Side-chain swaps in a minibinder for a DUF7700 domain protein

The starting design was a 91-residue minibinder that rested three helices against its target, a DUF7700 domain-containing protein from Alphaproteobacteria. All structures and binding changes here were computed, and none was checked by measurement.

Target: MPEQPQPQRVQQSMPEEENGWHRIDAGPHLLIMFNPNRQLLGRQPDEIERPSILVAVAGKREQALRFDPFSLGSHYHIRPSQRGRQIPLWVEEGQTPLDVALAFFDKPLRFRGLLAQADEDDVAAQLDDADLVGVARQIRDRYASARHITAA

Starting binder: MSKFERMFEYYTSVYGLSPEEAVAHIFMYFFDLKLDQFKNPFEIYKLARGLEENDEEKLKKLEEVIKNDEELKKQFEEAKRLLKEAKKKKQ

Predicted structure:
């Protein structure tokens, strides 16, 4: 019999480029998806902005990392489908949650350190620093474009 | 109360991290502020996992590689103190 479509969706898998999700060019080893304001199913409308950055190893659908630099309750995950723990993003006065999350990409050794914690040491060793800095730039540009449209 | 300890209470009480998870991630936060001052910062991230793993050999090596940085030594001692206190509360 042919394989059936998966009727239950794993909430911790990588999405398709739809419903606000955009693919970010991260080089050949990673799949990175960004949503400038993620919709949470079943949640009542509120004022909280929920940008999200999802990271998987290329060719895999499981999230190795997720950054949720929400305007309130900002955090990140290491292997959220397996561990489930929210780790706080510590946001200082004068910072935004998104900038704190993107600092992991602006200083690529920080990001490679997180991948090692996600049991992806070999992938972490293969990354190009310029690709990671480029991820941060692309996300900033896309986020700024989304806010400009909304503010106008 | 030190910034490390304020973060520790936030990480454990609000986010429910174990003491070991909390101190490891908080130490890495302080190391991140200085990572470009170290020749092999990736090694330090690997050794700092010893706080989460309770790996004494990694912690001894970490203490050696940070020995000339007074701020990181201070943060490492805070991490060890808070872990010791947390283990006593479990008993």

The binder's first helix lay along a target loop, with Met7, Tyr10, Tyr11 and Tyr15 covering the target's Pro88 and Trp90. The second helix reached from the target's Arg85 and Ile87 to a target helix carrying Leu109, Arg110 and Gly113, which the third also touched. Each trial changed the current lead, initially this design, and was compared with it.

Trial 1 made E21S and M28S in helix 2. Glu21 had formed a salt bridge with the target's Arg85, and Met28 had leaned on its Gln117. The predicted verdict was neutral, so the lead stayed. Ser21 made no lasting contact and Ser28 only grazed Gln117, but a new salt bridge from binder Asp36 to target Lys107 may have compensated.

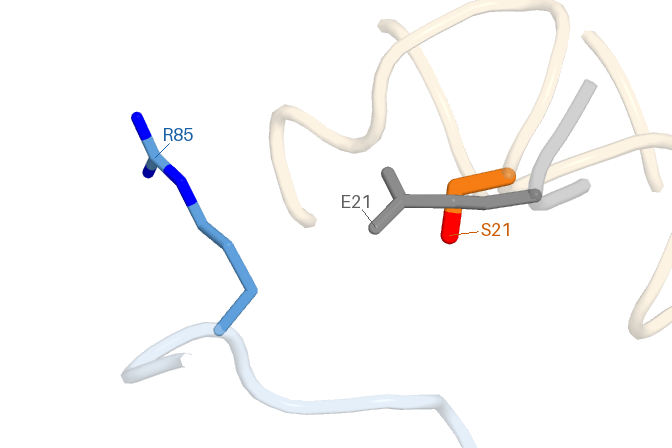
E21S near target Arg85, with the old side chain gray, the new one orange and target residues blue. Only one of the repeated predictions is pictured each time, with dashes for its possible hydrogen bonds; the text goes by what most predictions agree on, which may be fewer bonds.

Trial 2 paired K3E with G16Y. Lys3, in helix 1, had touched target Trp90 and paired with target Glu92, while the loop residue Gly16 had brushed target Arg85. The resulting complex was likely looser than the current lead's. Tyr16 made a backbone hydrogen bond to Arg85, but Glu3 sat near Glu92, and that repulsion plausibly contributed.

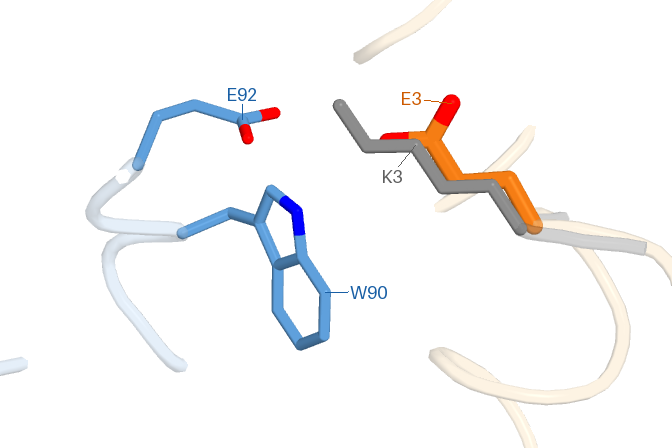
K3E with target Trp90 and Glu92.

Trial 3 was R6E, at a helix 1 position with no persistent target contact. All told, the variant was predicted to bind about the same and was not kept. Glu6 settled against target Trp90 as binder Lys3 left it, apparently an even trade.

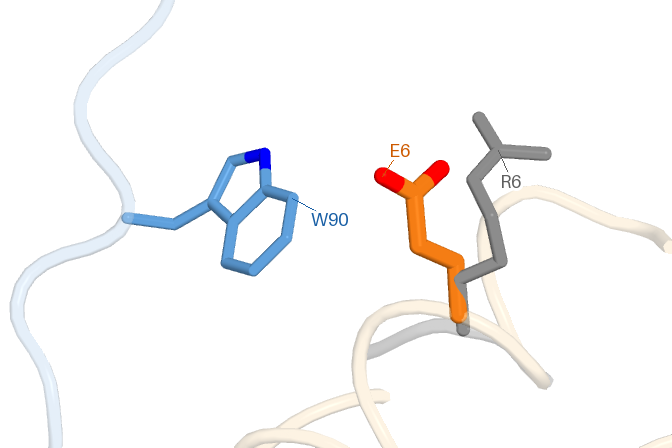
R6E with target Trp90.

Trial 4 combined M28R and Y45R. Met28 had rested on target Gln117, and Tyr45, in helix 3, on target Gly113. With both adopted, the binder was expected to bind more tightly, and this became the current lead. Both arginines kept those contacts, and Arg45 added a hydrogen bond to Gln117, though binder Arg49 lost its packing there. Arginine's long stem and polar tip may suit this surface, but neither swap was tested alone.

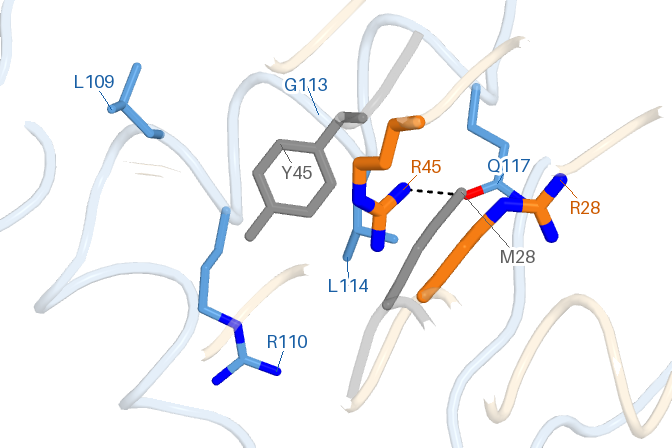
Y45R and M28R with target residues including Gly113 and Gln117.

Trial 5 made M7K and Y10A in helix 1. Both old residues had covered target Trp90, and Tyr10 had also met Pro88. The computed verdict was a large loss. No reliable bound arrangement emerged, so I can only infer that adding a charge and removing a ring spoiled this hydrophobic patch.

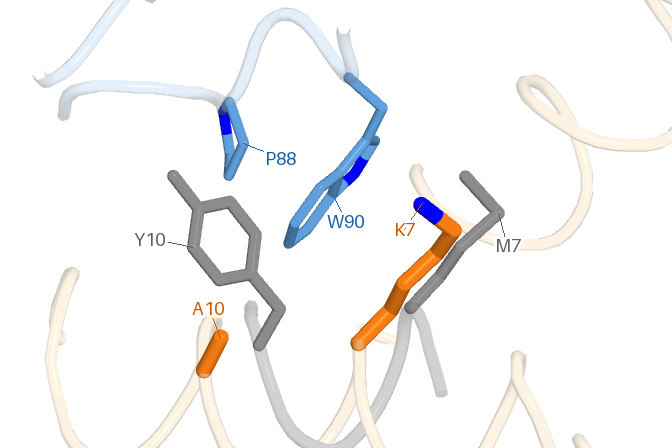
Y10A and M7K with target Pro88 and Trp90.

Trial 6 was H25M, where the helix 2 histidine had lain against target Ile87. The modelled complex was much looser than the current lead's. Met25 still reached Ile87, but binder Tyr10, Tyr15 and Glu21 lost their packing against target Pro88, Gln86 and Arg85, respectively. The flexible, nonpolar replacement may have unsettled the fit along that loop.

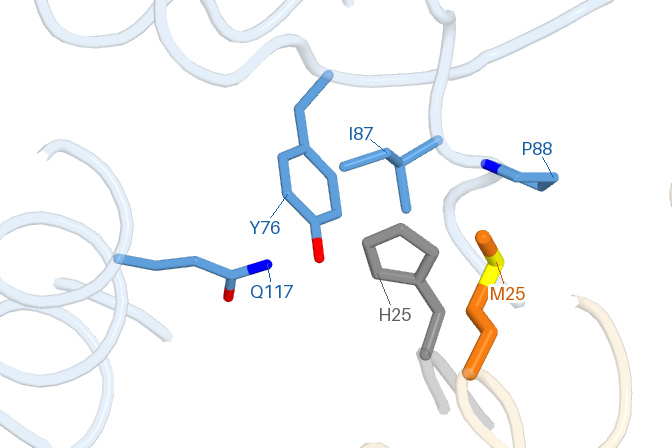
H25M with target Tyr76, Ile87, Pro88 and Gln117.

Trial 7 made F42K and R45F in helix 3. Phe42 had covered the target's Leu109, Arg112 and Gly113, while Arg45 had touched Gly113 and hydrogen-bonded to Gln117. Overall, predicted binding was far weaker. Lys42 merely skimmed target Asp121, and Phe45 kept only the Gly113 contact, although binder Arg28 picked up a hydrogen bond to Gln117. Glycine leaves a flat spot on a helix, and removing the Phe42 ring from it probably hurt.

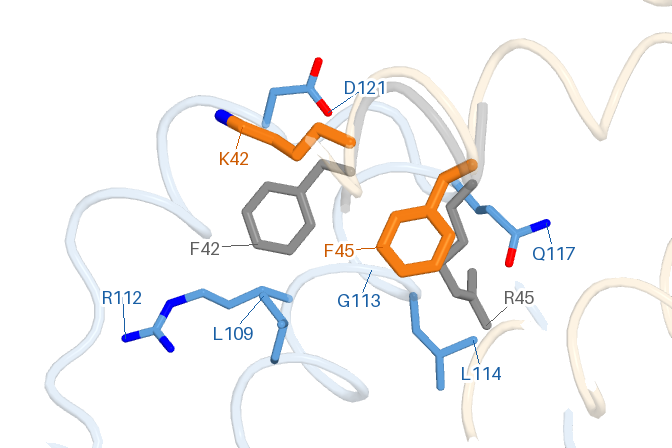
F42K and R45F with target residues including Leu109, Arg112, Gly113 and Gln117.

Trial 8 paired Y15Q with H25F. Tyr15, at the end of helix 1, had hydrogen-bonded to the backbone of target Gly73 and Ser74 and nestled against His75, Gln86 and Pro88. His25 had touched target Ile87. With these swaps, the binder was expected to hold much more loosely. The model found no convincing placement, leaving the cause unresolved.

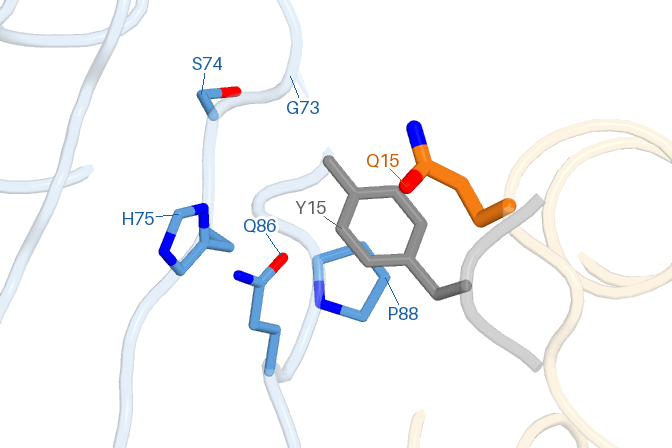
Y15Q with target Gly73, Ser74, His75, Gln86 and Pro88.

Trial 9 made Y15H and F42Y, changing the rings that met the target's His75 and Pro88 at one end of the site and its Leu109 and Gly113 at the other. The predicted verdict was a heavy loss. His15 retained only Pro88, while Tyr42 left Leu109 and reached target Ala116 and Ala124. Either shift could have mattered, and a new hydrogen bond from binder Tyr11 to the Pro88 backbone evidently did not make up for them.

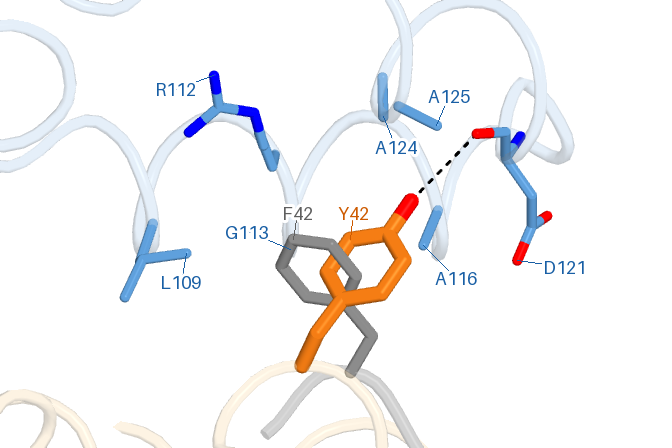
F42Y with target residues including Leu109, Arg112, Gly113, Ala116 and Ala124.

Trial 10 was Y15T alone, replacing the ring that spanned target His75, Gln86 and Pro88. The complex was likely far looser than the current lead's. Thr15 touched only Pro88, and binder Tyr11 again bonded to that residue's backbone. In this background, a short, branched side chain seemed a poor substitute for the ring's reach.

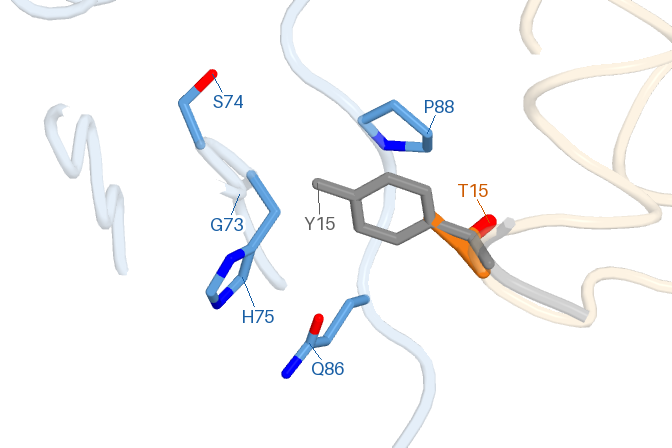
Y15T with target Gly73, Ser74, His75, Gln86 and Pro88.

Trial 11 was L35K, where the leucine had packed against target Leu109 and Arg110. On balance, the variant was predicted to bind far more weakly. No trustworthy pose came out, but a positive charge would plausibly be unwelcome beside a leucine and an arginine.

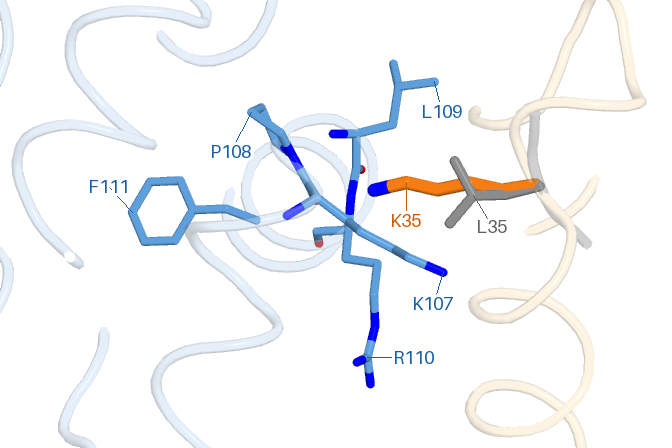
L35K laid onto the earlier design's pose, with target Lys107 through Phe111.

Trial 12 combined R6E and Y15F. Arg6 had scarcely reached target Trp90, while Tyr15 had packed around His75 and Pro88 and bonded to the target backbone. Once swapped, the binder was expected to hold more tightly, and it became the current lead. Glu6 lay against Trp90, and Phe15 contacted target Gly73, His75, Gln86 and Pro88, so the hydroxyl appeared dispensable. Binder Asp32 traded its salt bridge with target Arg110 for a backbone hydrogen bond. R6E's earlier neutral result points toward Y15F, though that was on a different background.

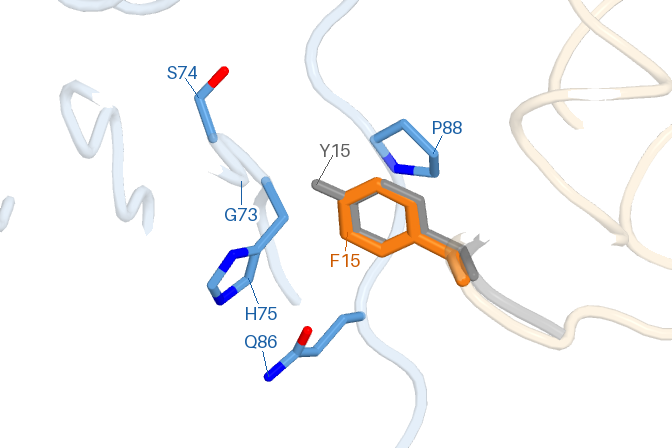
Y15F with target Gly73, Ser74, His75, Gln86 and Pro88.

Trial 13 made F15T and Y29L. Phe15 had spanned target Gly73, His75, Gln86 and Pro88, and Tyr29, in helix 2, had rested on target Trp90. The computed verdict was a steep loss. Thr15 kept just Pro88 and Leu29 hardly reached Trp90. Binder Tyr11 moved onto Trp90 as Glu6 left it, suggesting that removing both rings rearranged the patch.

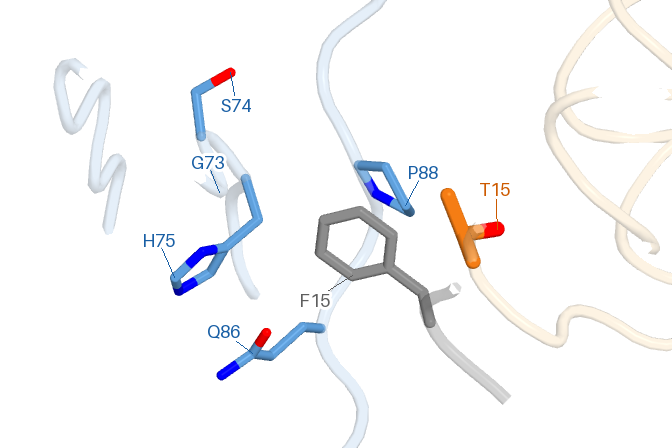
F15T with target Gly73, Ser74, His75, Gln86 and Pro88.

Trial 14 was H25D, again changing the histidine beside target Ile87. The modelled complex was tighter, and the variant became the current lead. Asp25 kept Ile87 and added a salt bridge to target Arg85, which methionine could not have offered and which probably drove the gain. Binder Phe42 and Lys46 also engaged target Ala116, although binder Arg28 now sat near the like-charged Arg85.

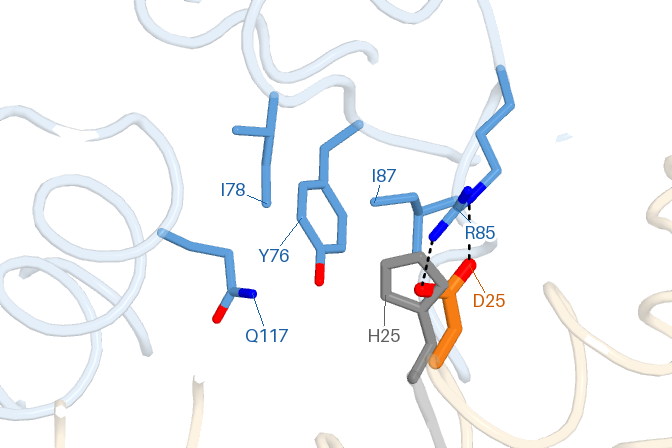
H25D with target residues including Arg85 and Ile87.

Trial 15 paired E21D with R45W. Glu21 had formed a salt bridge with target Arg85, and Arg45 had met target Gly113 and Gln117. All told, predicted binding was weaker. Asp21 preserved the bridge, whereas Trp45 kept Gly113 but lacked the hydrogen bond to Gln117. Binder Arg49 also lost its bond to the Gln117 backbone, making helix 3 the likelier source of trouble.

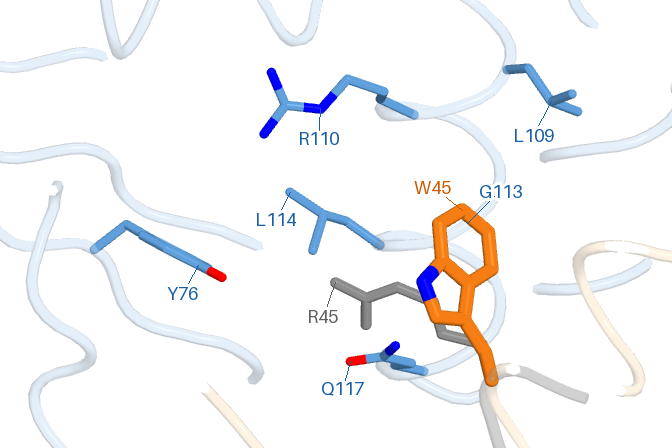
R45W with target residues including Gly113 and Gln117.

Trial 16 made K3M and F15V. Lys3 had paired with target Glu92, and Phe15 had reached from target Gly73 to Pro88. With both in place, the binder was expected to bind more loosely. Met3 and binder Tyr11 touched target Trp90, but the salt bridge was gone and Val15 met only Pro88. Either loss might account for the result.

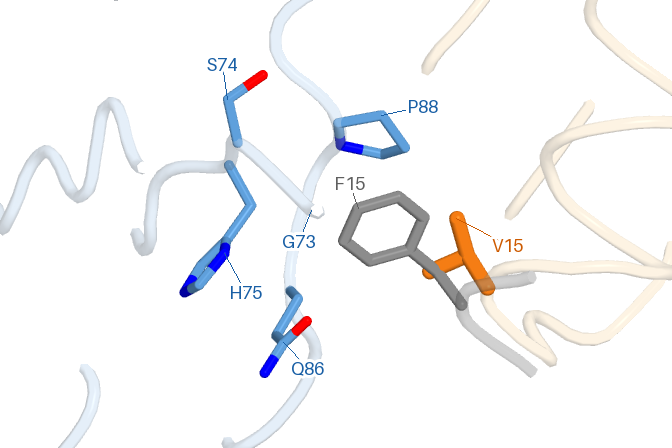
F15V with target Gly73, Ser74, His75, Gln86 and Pro88.

Trial 17 combined M7G and L35F. Met7 had covered target Trp90, and Leu35 had sat against target Leu109 and Arg110. The predicted verdict was a large loss. Phe35 kept those contacts, but Gly7 hardly met Trp90, and binder Glu6 and Tyr10 left it as Tyr11 and Phe30 moved in. Glycine removes packing and tends to destabilize helices, so I suspect M7G, though it was not isolated.

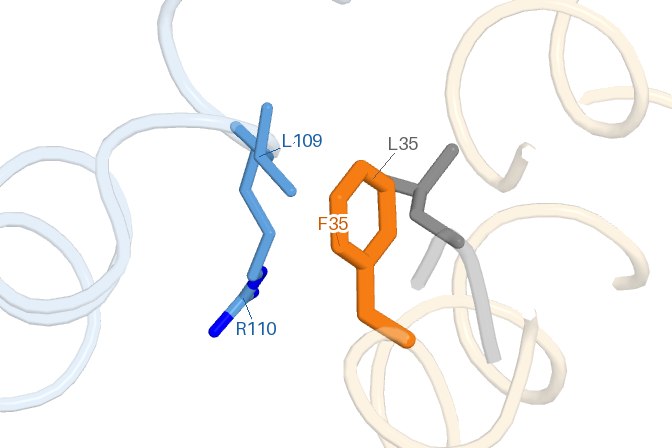
L35F with target Leu109 and Arg110.

Trial 18 made E6K and F15Q. Glu6 had lain against target Trp90, and Phe15 against target Gly73, His75, Gln86 and Pro88. The complex was likely about as tight as the current lead's, which stayed. Lys6 made no stable contact and Gln15 kept only Pro88, while binder Tyr11 and Leu17 gained contacts with Trp90 and Pro88, respectively. The contacts do not really explain why losing the ring was tolerated here.

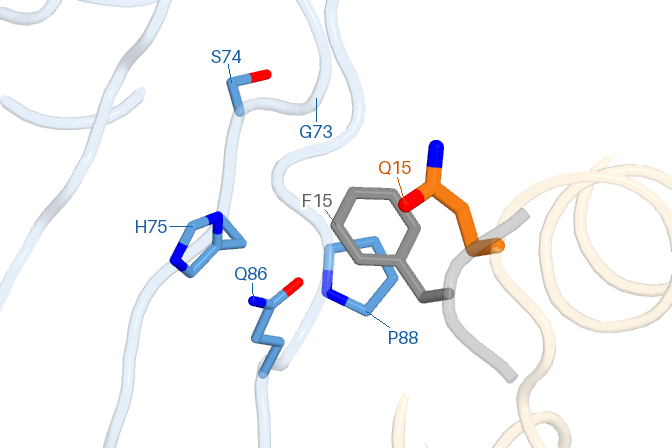
F15Q with target Gly73, Ser74, His75, Gln86 and Pro88.

The best design overall came from trial 14 and carried R6E, Y15F, H25D, M28R and Y45R. It was predicted to bind far better than the start, with a confidently modelled interface.

Final binder: MSKFEEMFEYYTSVFGLSPEEAVADIFRYFFDLKLDQFKNPFEIRKLARGLEENDEEKLKKLEEVIKNDEELKKQFEEAKRLLKEAKKKKQ

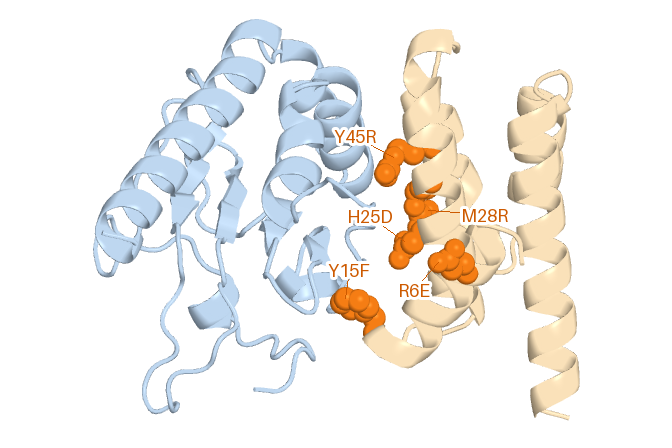
The final complex, with the target pale blue, the binder pale orange and side chains that differ from the start as orange spheres.

Taken together, the predictions favor hydrophobic cover for the target's Pro88 and Trp90, supplied by binder Met7, Tyr10, Tyr11 and Tyr29, with phenylalanine at binder position 15 reaching toward target His75. Smaller residues at 15 usually accompanied losses, though glutamine was tolerated once. On the target helix around Leu109 and Gly113, they favor keeping binder Leu35 and Phe42. Several of these preferences rest on paired swaps.

Around those patches, the predictions favor matched polar groups: acids at binder positions 25 and, less critically, 21 for target Arg85, lysine at 3 for target Glu92, and arginine at 45 for target Gln117, which arrived together with Arg28. They argue against lysine at 7, 35 or 42, glycine at 7, an acid at 3, and methionine or phenylalanine in place of a polar residue at 25.